Reading a nanobody's interface with NTF2-related export protein 2-like

The starting design is a nanobody (VHH) that sits against NTF2-related export protein 2-like, from Pancrustacea, with its CDR2 and CDR3 loops making most of the contact. All structures and binding outcomes here are computational predictions, and none comes from an assay.

Target sequence (possibly one domain of the protein): MSVLELKDDKSLNTEATVTAQEFVKKFYEVLDKRRHTLSKLYLDTGTLVWNGNSVTGADAIQAFLETLPTSEHTVICVDAQAVSSAAVDAQTTVLIVVSGQVRLKNTTRSFQQHFMLTAQERKWKVVTDCFRFQELVS

Starting nanobody: QVQLVETGGGLVQAGGSLRLSCATSGFTLRYKSMGWYRQAPGKERELVASILPLGRTNYADSVKGRFTISRDNAKNTISLEMNSLKPDDTAVYYCNIVGRFDDDPDNWGQGTQVTVSS

Predicted starting complex, target first:
């Protein structure tokens, strides 16, 4: 993937929001309840930046996230934008922005998370993932 | 269980028309991008038309202007109207989800045969 070309096509972006809402529901269900299967949602070459910590590879991403406490995410906002399309696969890349709150044992924190999804062989896969707590972090 | 039942195929003369239908169950159709695929003997299955959840469509160059995909979410149905058929359109036609999430079931129906005679 070279330079991203954002699409300003209202109907395509509205379509992307449907995909994004379904993906986001699935992603946090897996992360919160079935974290051991999380790598299946990423491209093998997928990347994560977690509060500035870079992790490359689906298996490494899962292993990293498994070191973190059990979580319960509550999604507040989901925004999406289509990036590029093929003639038949009109929506093959979607950018997603999520904001919400995550409960970690005794603490609830606000977060923002960005995903780039692409369709590979009829499956949506995460290409890039960027997570950050949105509060002051001491 | 995801189920996909294709109907409406048959034998037709070149230049003729057919309308295929796909009955879906086991998933919420209105959230899914759907496609019609075809597979001729000895060839790979190929996507020829797709329709996004809110109705936006796309077509392979080989069928553009001749085929029309549509969806009826209330009836859990995807349709393919095929006009100006050519012998090269002869194949088994299948419907399926275009963009699955990785832990979703991956099923194909039996398909429906379309044969276009010259």
């Amino acid at each position: 993937m070279s330079v991203l070309e954002l699409k300003d096509d209202k109907s395509l972006n509205t379509e992307a929001t449907v995909t994004a809402q379904e993906f986001v529901k699935k992603f946090y269900e897996v992360l919160d309840k079935r974290r051991h299967t999380l790598s299946k949602l990423y491209l093998d070459t997928g990347t994560l930046v977690w509060n500035g910590n870079s992790v490359t590879g689906a298996d490494a991403i899962q292993a990293f996230l498994e070191t973190l406490p059990t979580s319960e995410h509550t999604v507040i906002c989901v925004d999406a934008q289509a990036v590029s399309s093929a003639a038949v696969d009109a929506q093959t890349t979607v950018l997603i922005v999520v904001s919400g709150q995550v409960r970690l044992k005794n603490t609830t924190r606000s977060f923002q998370q960005h995903f780039m999804l692409t369709a590979q062989e009829r499956k949506w896969k995460v290409v890039t993932d960027c997570f950050r707590f949105q509060e002051l972090v001491s | 269980q995801v189920q996909l039942v294709e109907t409406g195929g048959g034998l037709v003369q070149a230049g003729g028309s057919l309308r295929l239908s796909c009955a879906t169950s086991g998933f919420t159709l209105r959230y899914k991008s759907m496609g019609w695929y075809r597979q001729a003997p000895g060839k790979e299955r190929e996507l020829v038309a797709s329709i996004l959840p809110l109705g936006r469509t796309n077509y392979a160059d080989s069928v553009k202007g001749r085929f029309t995909i549509s969806r009826d979410n209330a009836k859990n149905t995807i349709s393919l109207e095929m006009n100006s058929l050519k012998p090269d359109d002869t194949a088994v036609y299948y419907c399926n989800i275009v963009g699955r999430f990785d832990d979703d079931p991956d099923n194909w129906g039996q398909g429906t045969q379309v044969t276009v005679s010259s």

Numbering runs sequentially along each chain and follows no antibody scheme. The binder's CDR2 lies along a target helix at Thr14, Glu15 and Val18. Its CDR3 hydrogen-bonds to the target's Arg122 and Trp124, where a loop runs into a strand, and sets Phe101 against the target's Glu22, Phe23 and Trp124. The starting design is the current lead until a variant outperforms it.

1. Q: What happens when CDR3 takes the mutations Gly99Thr and Asp102Ser?

A: The variant is expected to be a stronger binder and becomes the current lead. Gly99 offered only a backbone hydrogen bond to the target's Trp124, whereas threonine rests against Ala119, Arg122, Lys123 and Trp124, plausibly filling space that glycine left empty. Ser102 stays against the target's Lys40 but gives up the aspartate's salt bridge to Lys123. The two mutations arrive together, so neither can claim the gain alone.

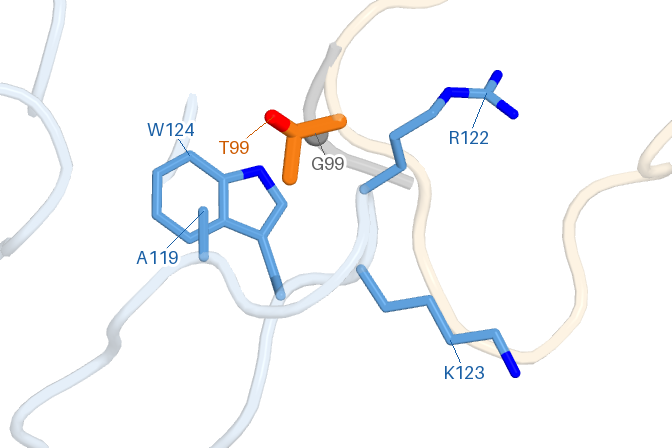
Gly99Thr beside the target's Ala119, Arg122, Lys123 and Trp124, with the old side chain gray, the new one orange and target residues blue. Dashes in these pictures mark polar contacts in a single prediction; the description keeps to bonds found in a majority of the models.

2. Q: How does the design respond to Tyr31Val in CDR1 with Thr99Val in CDR3?

A: Predicted binding is stronger, and both mutations are carried forward. Tyr31 only grazed the target's Val18 and Glu22, while the compact valine settles against both. Val99 keeps threonine's neighbors but swaps a hydroxyl for a methyl, which may better suit the nonpolar parts of those side chains. The pair gains even though the binder's Lys32 loses its salt bridge to the target's Glu22.

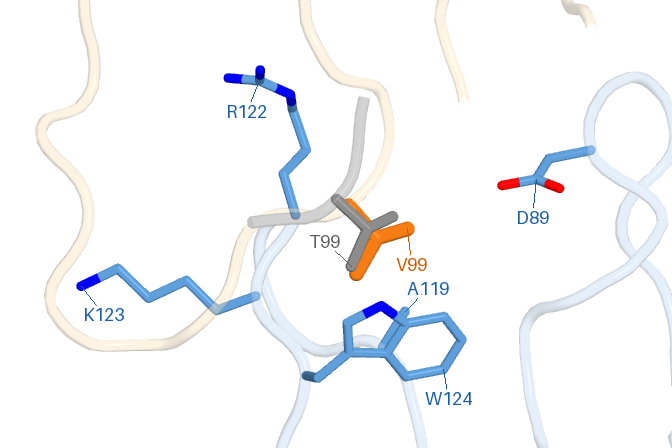
Thr99Val with the target's Asp89, Ala119, Arg122, Lys123 and Trp124.

3. Q: What comes of Leu54Phe in CDR2 and Val98Leu in CDR3?

A: This pair is expected to give a weaker binder. Leu54 lay against the target's Thr14, Glu15 and Val18, with a backbone hydrogen bond to Glu15. Phenylalanine sits toward Lys10, Ser11 and Thr14 and loses that bond, suggesting that the ring does not fit leucine's place. Leu98 keeps its backbone bond to the target's Arg122 but shifts from Asp89 to Ala90.

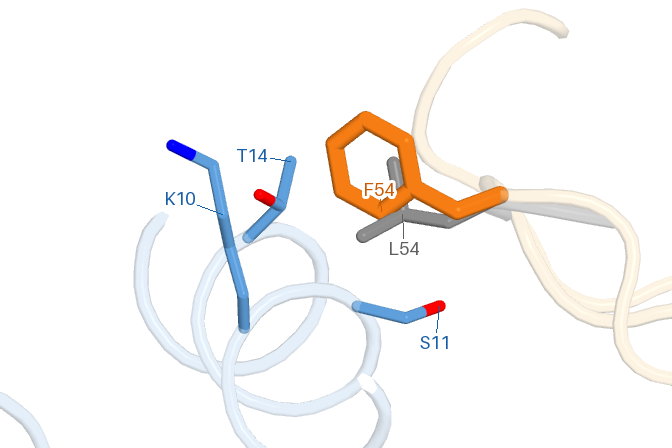
Leu54Phe near the target's Lys10, Ser11 and Thr14, with the old binder laid onto the new pose.

4. Q: Where do Leu52Ser in CDR2 and Ser102Asp in CDR3 leave the design?

A: Predicted binding is weaker. Ser52 hydrogen-bonds to the target's Glu15 but gives up leucine's snug contact with Glu15 and Gln91, and the nearby Gly55 loses its backbone bond to the helix. Asp102 restores the salt bridge to the target's Lys123. The new polar contacts apparently do not make up for a loosened CDR2.

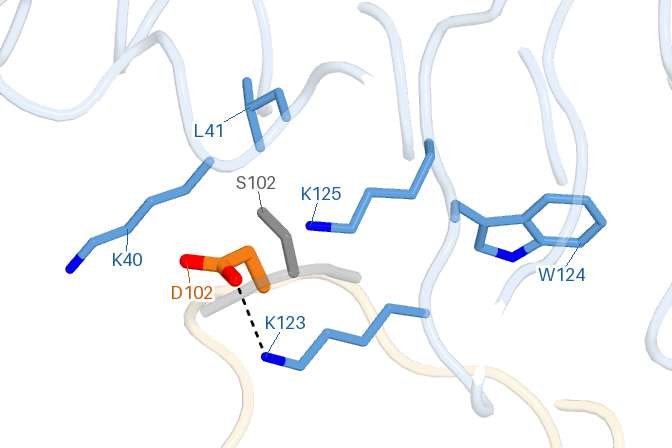
Ser102Asp with the target's Lys40, Leu41, Lys123, Trp124 and Lys125.

5. Q: What if Ser102Asp is paired with Asn96Tyr, also in CDR3?

A: The result is expected to be a weaker binder. Tyr96 leans on the target's Arg122, which asparagine hardly reached, and Asp102 forms salt bridges with Lys123 and Lys125. However, the binder's Tyr37 loses its hydrogen bond to Arg122, and its Leu52 parts from the target's Gln91. Local gains may be costing fit elsewhere.

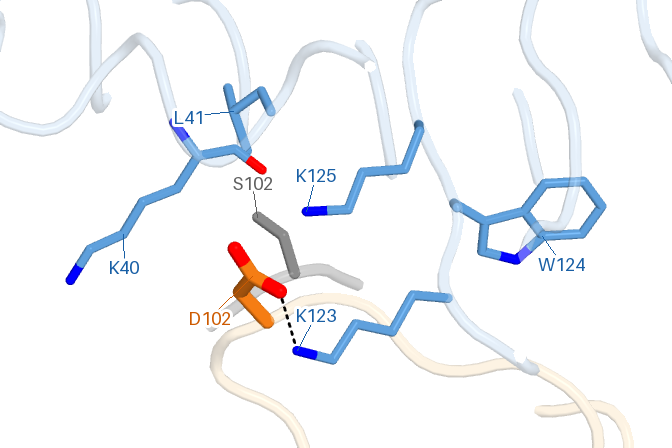
Ser102Asp among the target's Lys40, Leu41, Lys123, Trp124 and Lys125.

6. Q: How does Leu52Ser fare alongside Val99Pro in CDR3?

A: Predicted binding is much weaker, and the binder cannot be placed reliably on the target. Both mutations remove side chains that rested on the target, Leu52 at Glu15 and Gln91, and Val99 at Ala119 and Arg122 through Trp124. Proline also restricts the backbone and could distort CDR3, though that is an inference without a dependable structure.

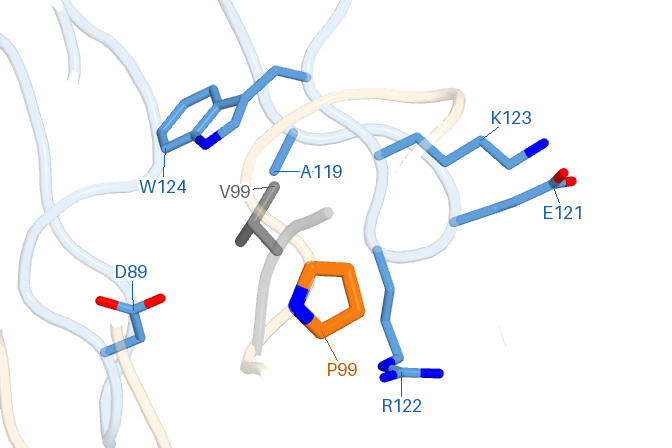
Val99Pro laid onto the earlier design's pose, near the target's Ala119 and Glu121 through Trp124.

7. Q: What does Phe101Asn in CDR3 do by itself?

A: It is expected to make a much weaker binder. The phenylalanine ring nestled among the target's Glu22, Phe23, Lys26 and Trp124, whereas the small, polar asparagine finds no lasting partner. The binder shifts, losing contacts with the target's Val18 and Val88 too. Because this mutation stands alone, it points to position 101 as a hydrophobic anchor.

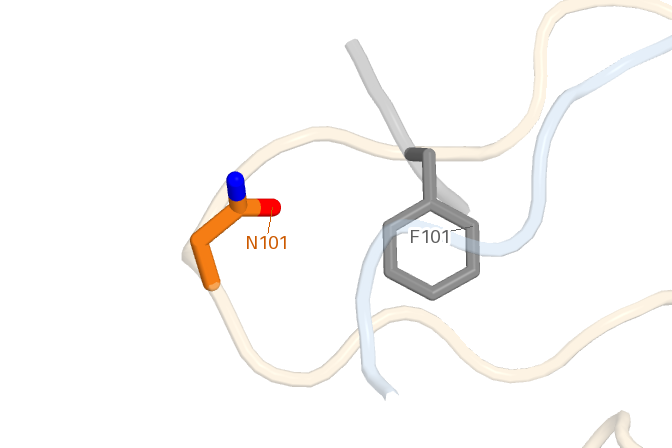
Phe101Asn with the old binder laid onto the new pose and no target residue close enough to be drawn.

8. Q: What follows from Val31Phe in CDR1 and Arg100Pro in CDR3?

A: Predicted binding is far weaker. Phe31 only brushes the target's Glu22, where valine fitted against both Val18 and Glu22, echoing the loose contact of the original tyrosine. Arg100 made backbone-to-backbone hydrogen bonds with the target's Arg122 and Trp124. Proline, which has no amide hydrogen to donate, keeps only the bond to Trp124. Either change could contribute to the drop.

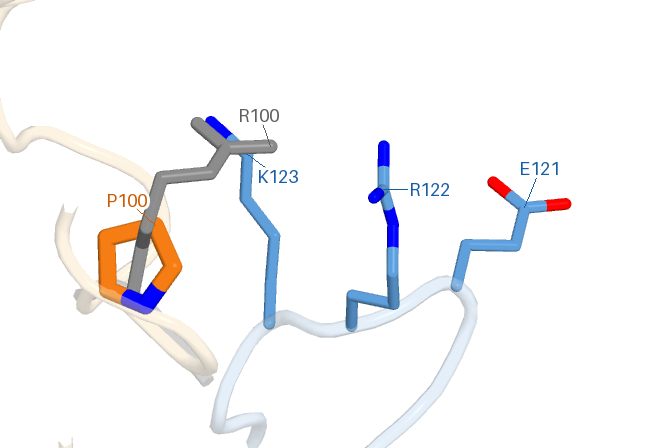
Arg100Pro beside the target's Glu121, Arg122 and Lys123.

9. Q: And what of Asn58Gly in CDR2 with Arg100Lys in CDR3?

A: Predicted binding is about the same, so the current lead stays. Gly58 retains only a faint touch where asparagine rested on the target's Val88. Lys100 preserves the backbone bonds to Arg122 and Trp124 and still lies against Lys123. Set beside the proline variant, this suggests that the backbone at position 100 matters more than which basic side chain it carries.

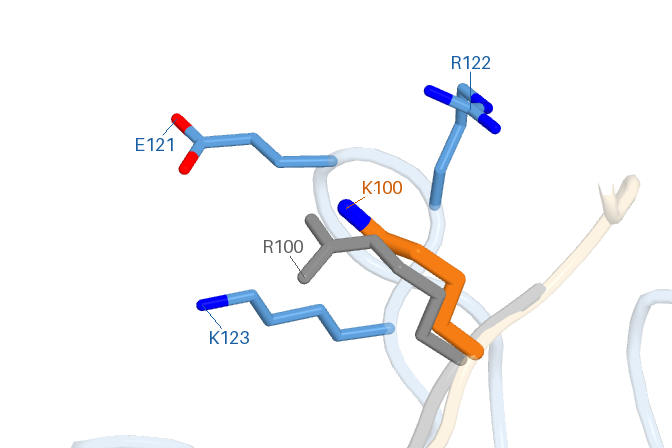
Arg100Lys beside the target's Glu121, Arg122 and Lys123.

10. Q: What is the effect of Leu52Ile alone in CDR2?

A: The variant is expected to be a far weaker binder. Leucine fitted against the target's Glu15 and Gln91, but isoleucine holds no consistent contact, and the binder's framework residues Tyr37 and Leu47 lose interactions as well. The two side chains are isomers, so shape is the likely cause: isoleucine branches next to the backbone and may not reach the same space.

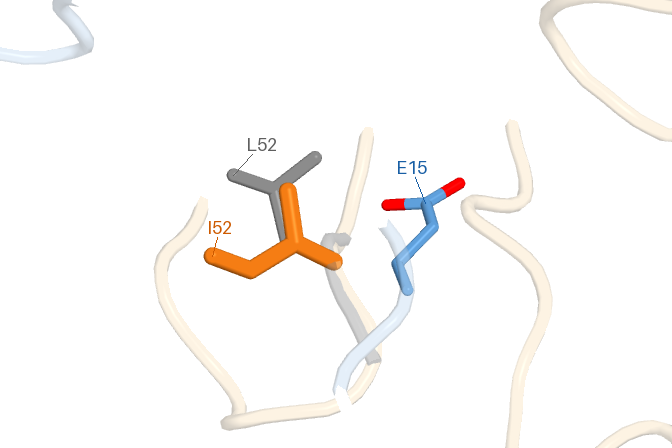
Leu52Ile near the target's Glu15, with the old binder laid onto the new pose.

11. Q: How do Phe101Leu and Asp106Glu, both in CDR3, play out?

A: Predicted binding is essentially unchanged, and neither mutation is kept. Leu101 still meets the target's Glu22, Phe23 and Lys26, though not Trp124. Glu106 lacks the aspartate's salt bridge to the target's Arg122, while the binder's Lys32 regains one to Glu22. Given the asparagine result, position 101 seems to need hydrophobic bulk, but not necessarily a ring.

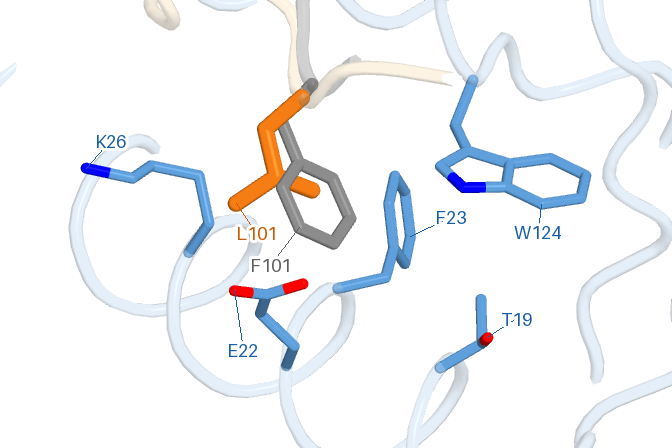
Phe101Leu among the target's Thr19, Glu22, Phe23, Lys26 and Trp124.

12. Q: What happens with Leu52Asn in CDR2 and Ser102Tyr in CDR3?

A: Together they are expected to give a much weaker binder. Tyr102 reaches further than serine, touching the target's Val30 and Leu41 and hydrogen-bonding to Arg34. Asn52 bonds to the target's Glu15 but no longer rests on Gln91, and the binder's Leu54 loses its backbone bond to Glu15. This fits a need for leucine at 52, although tyrosine may share the blame.

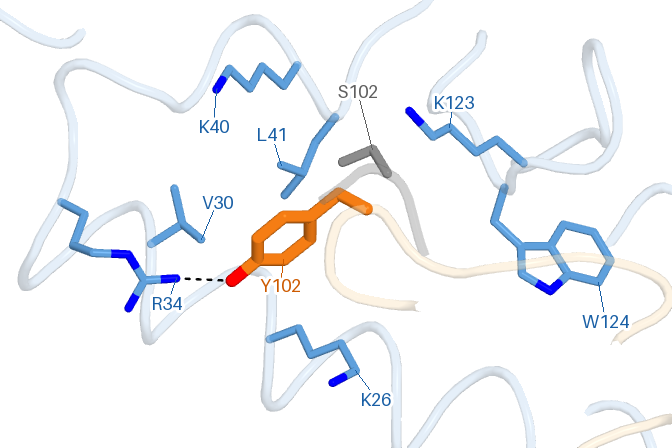
Ser102Tyr with nearby target residues, including Val30, Arg34, Lys40 and Leu41.

13. Q: What do Ser50Ile in CDR2 and Ile97Leu in CDR3 bring?

A: Predicted binding is weaker. Ser50 hydrogen-bonded to the backbone of the target's Val88, whereas isoleucine has no hydroxyl and only skims Ala87 and Val88. Leu97 keeps the backbone bond to the target's Arg122. The clearer loss is therefore at position 50, though the pairing prevents a firm assignment.

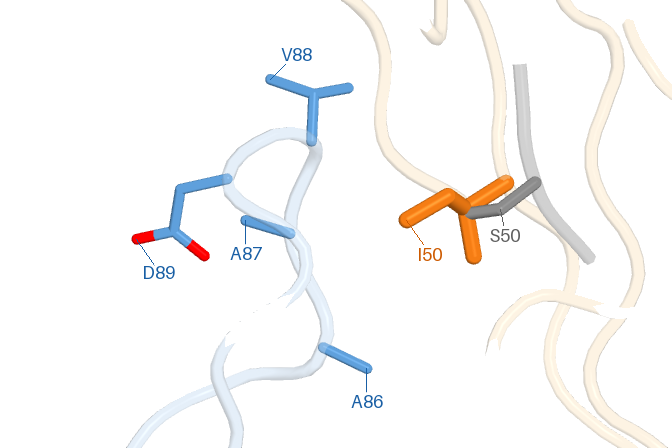
Ser50Ile beside the target's Ala86, Ala87, Val88 and Asp89.

14. Q: How does Leu52Ser combine with Asp103Pro in CDR3?

A: A weaker binder is expected. Ser52 again trades leucine's close fit for a hydrogen bond to the target's Glu15, and the binder's Pro53 and Leu54 slip off Val18. Pro103 touches the target's Leu41 but cannot replace the aspartate's salt bridges to Lys26 and Arg34. Both loops give something up.

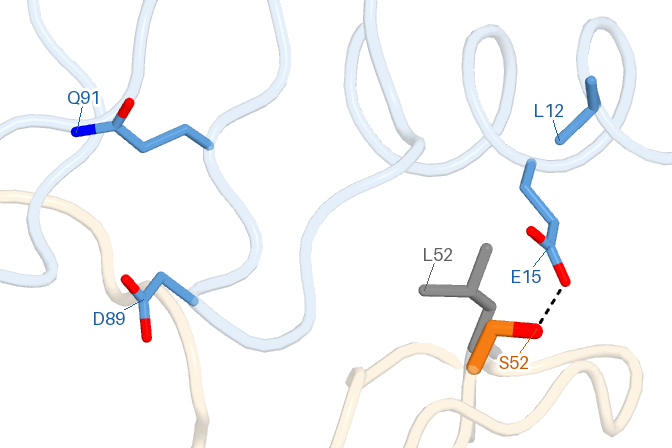
Leu52Ser with the target's Leu12, Glu15, Asp89 and Gln91.

15. Q: What results from Gly55Asp in CDR2 and Asp103Asn in CDR3?

A: Predicted binding is much weaker. Asp55 keeps glycine's backbone bond to the target's Glu15 but brings a negative charge near that acidic residue. Asn103, similar to aspartate in shape yet neutral, loses the salt bridges to the target's Lys26 and Arg34 and scarcely meets Lys26. Poorer charge matching at either site could explain the drop.

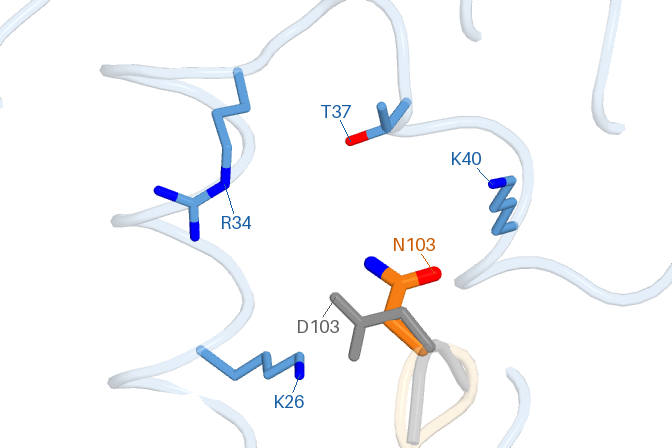
Asp103Asn near the target's Lys26, Arg34, Thr37 and Lys40.

16. Q: What does Lys32Tyr in CDR1 do on its own?

A: It is expected to make a stronger binder, and this variant becomes the current lead. Lys32 had no stable partner in the previous lead, and tyrosine only grazes the target's Lys26, so direct contact does not explain the gain. Elsewhere, the binder's Arg100 adds hydrogen bonds to the backbone of the target's Glu121 and Arg122, and Phe101 gains contact with Thr19. Tyrosine may help by steadying CDR3.

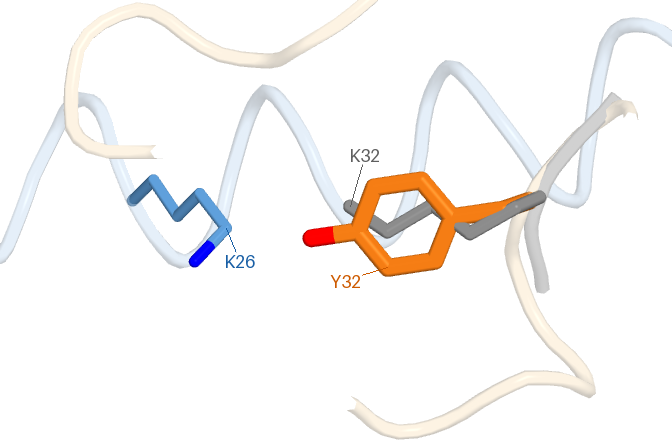
Lys32Tyr near the target's Lys26.

17. Q: What happens when Val99Pro and Phe101Asn are combined in CDR3?

A: Predicted binding is far weaker, with no trustworthy placement of the binder. The mutations replace the valine that lay against the target's Ala119 and Arg122 through Trp124, and the ring that sat between the helix and Trp124. Phe101Asn was already very costly alone, so proline's share cannot be judged.

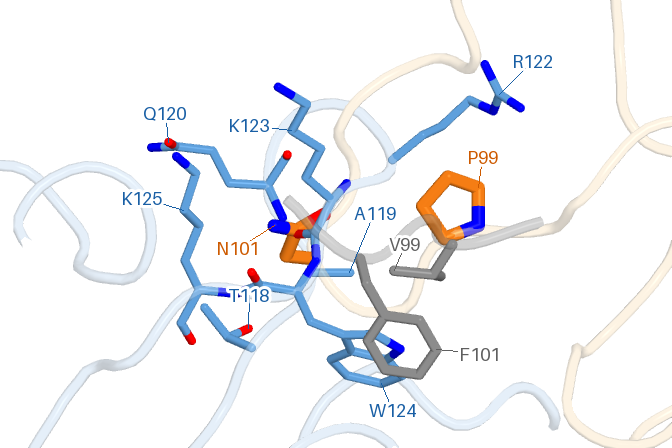
Val99Pro and Phe101Asn laid onto the earlier design's pose, near the target's Thr118 through Gln120 and Arg122 through Lys125.

The best design overall is that of trial 16, which differs from the start by Tyr31Val, Lys32Tyr, Gly99Val and Asp102Ser. It is expected to be a much stronger binder than the starting design, and its interface is predicted with confidence.

Final nanobody: QVQLVETGGGLVQAGGSLRLSCATSGFTLRVYSMGWYRQAPGKERELVASILPLGRTNYADSVKGRFTISRDNAKNTISLEMNSLKPDDTAVYYCNIVVRFSDDPDNWGQGTQVTVSS

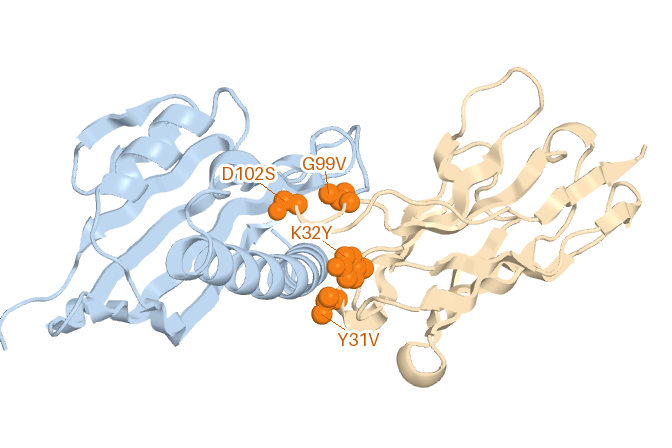
The whole final complex, with the target pale blue, the binder pale orange and the side chains that differ from the start as orange spheres.

So what does this target want? Along its Arg122 to Trp124 segment, the predictions favor a CDR3 whose residues 97, 98 and 100 are free to form backbone hydrogen bonds, with a compact valine at 99. Next to these, position 101 needs a sizeable hydrophobic side chain against the target's Glu22, Phe23 and Lys26. Aspartate at 103 suits the target's Lys26, and serine at 102 appears sufficient, though neither position is tested alone.

Along the helix bearing the target's Glu15 and Val18, the predictions favor leucine specifically at binder position 52, and the best design keeps Leu54 and Gly55 bonded to Glu15 through their backbones. In CDR1 they favor a small valine at 31 and tyrosine at 32.

They disfavor a polar residue at 101 and isoleucine or polar residues at 52. With less certainty, since these come only in pairs, they also disfavor proline at 99, 100 or 103, aromatic rings at 31 or 54, isoleucine at 50 and an acid at 55. Above all, they favor preserving the close fit of both loops over adding a salt bridge.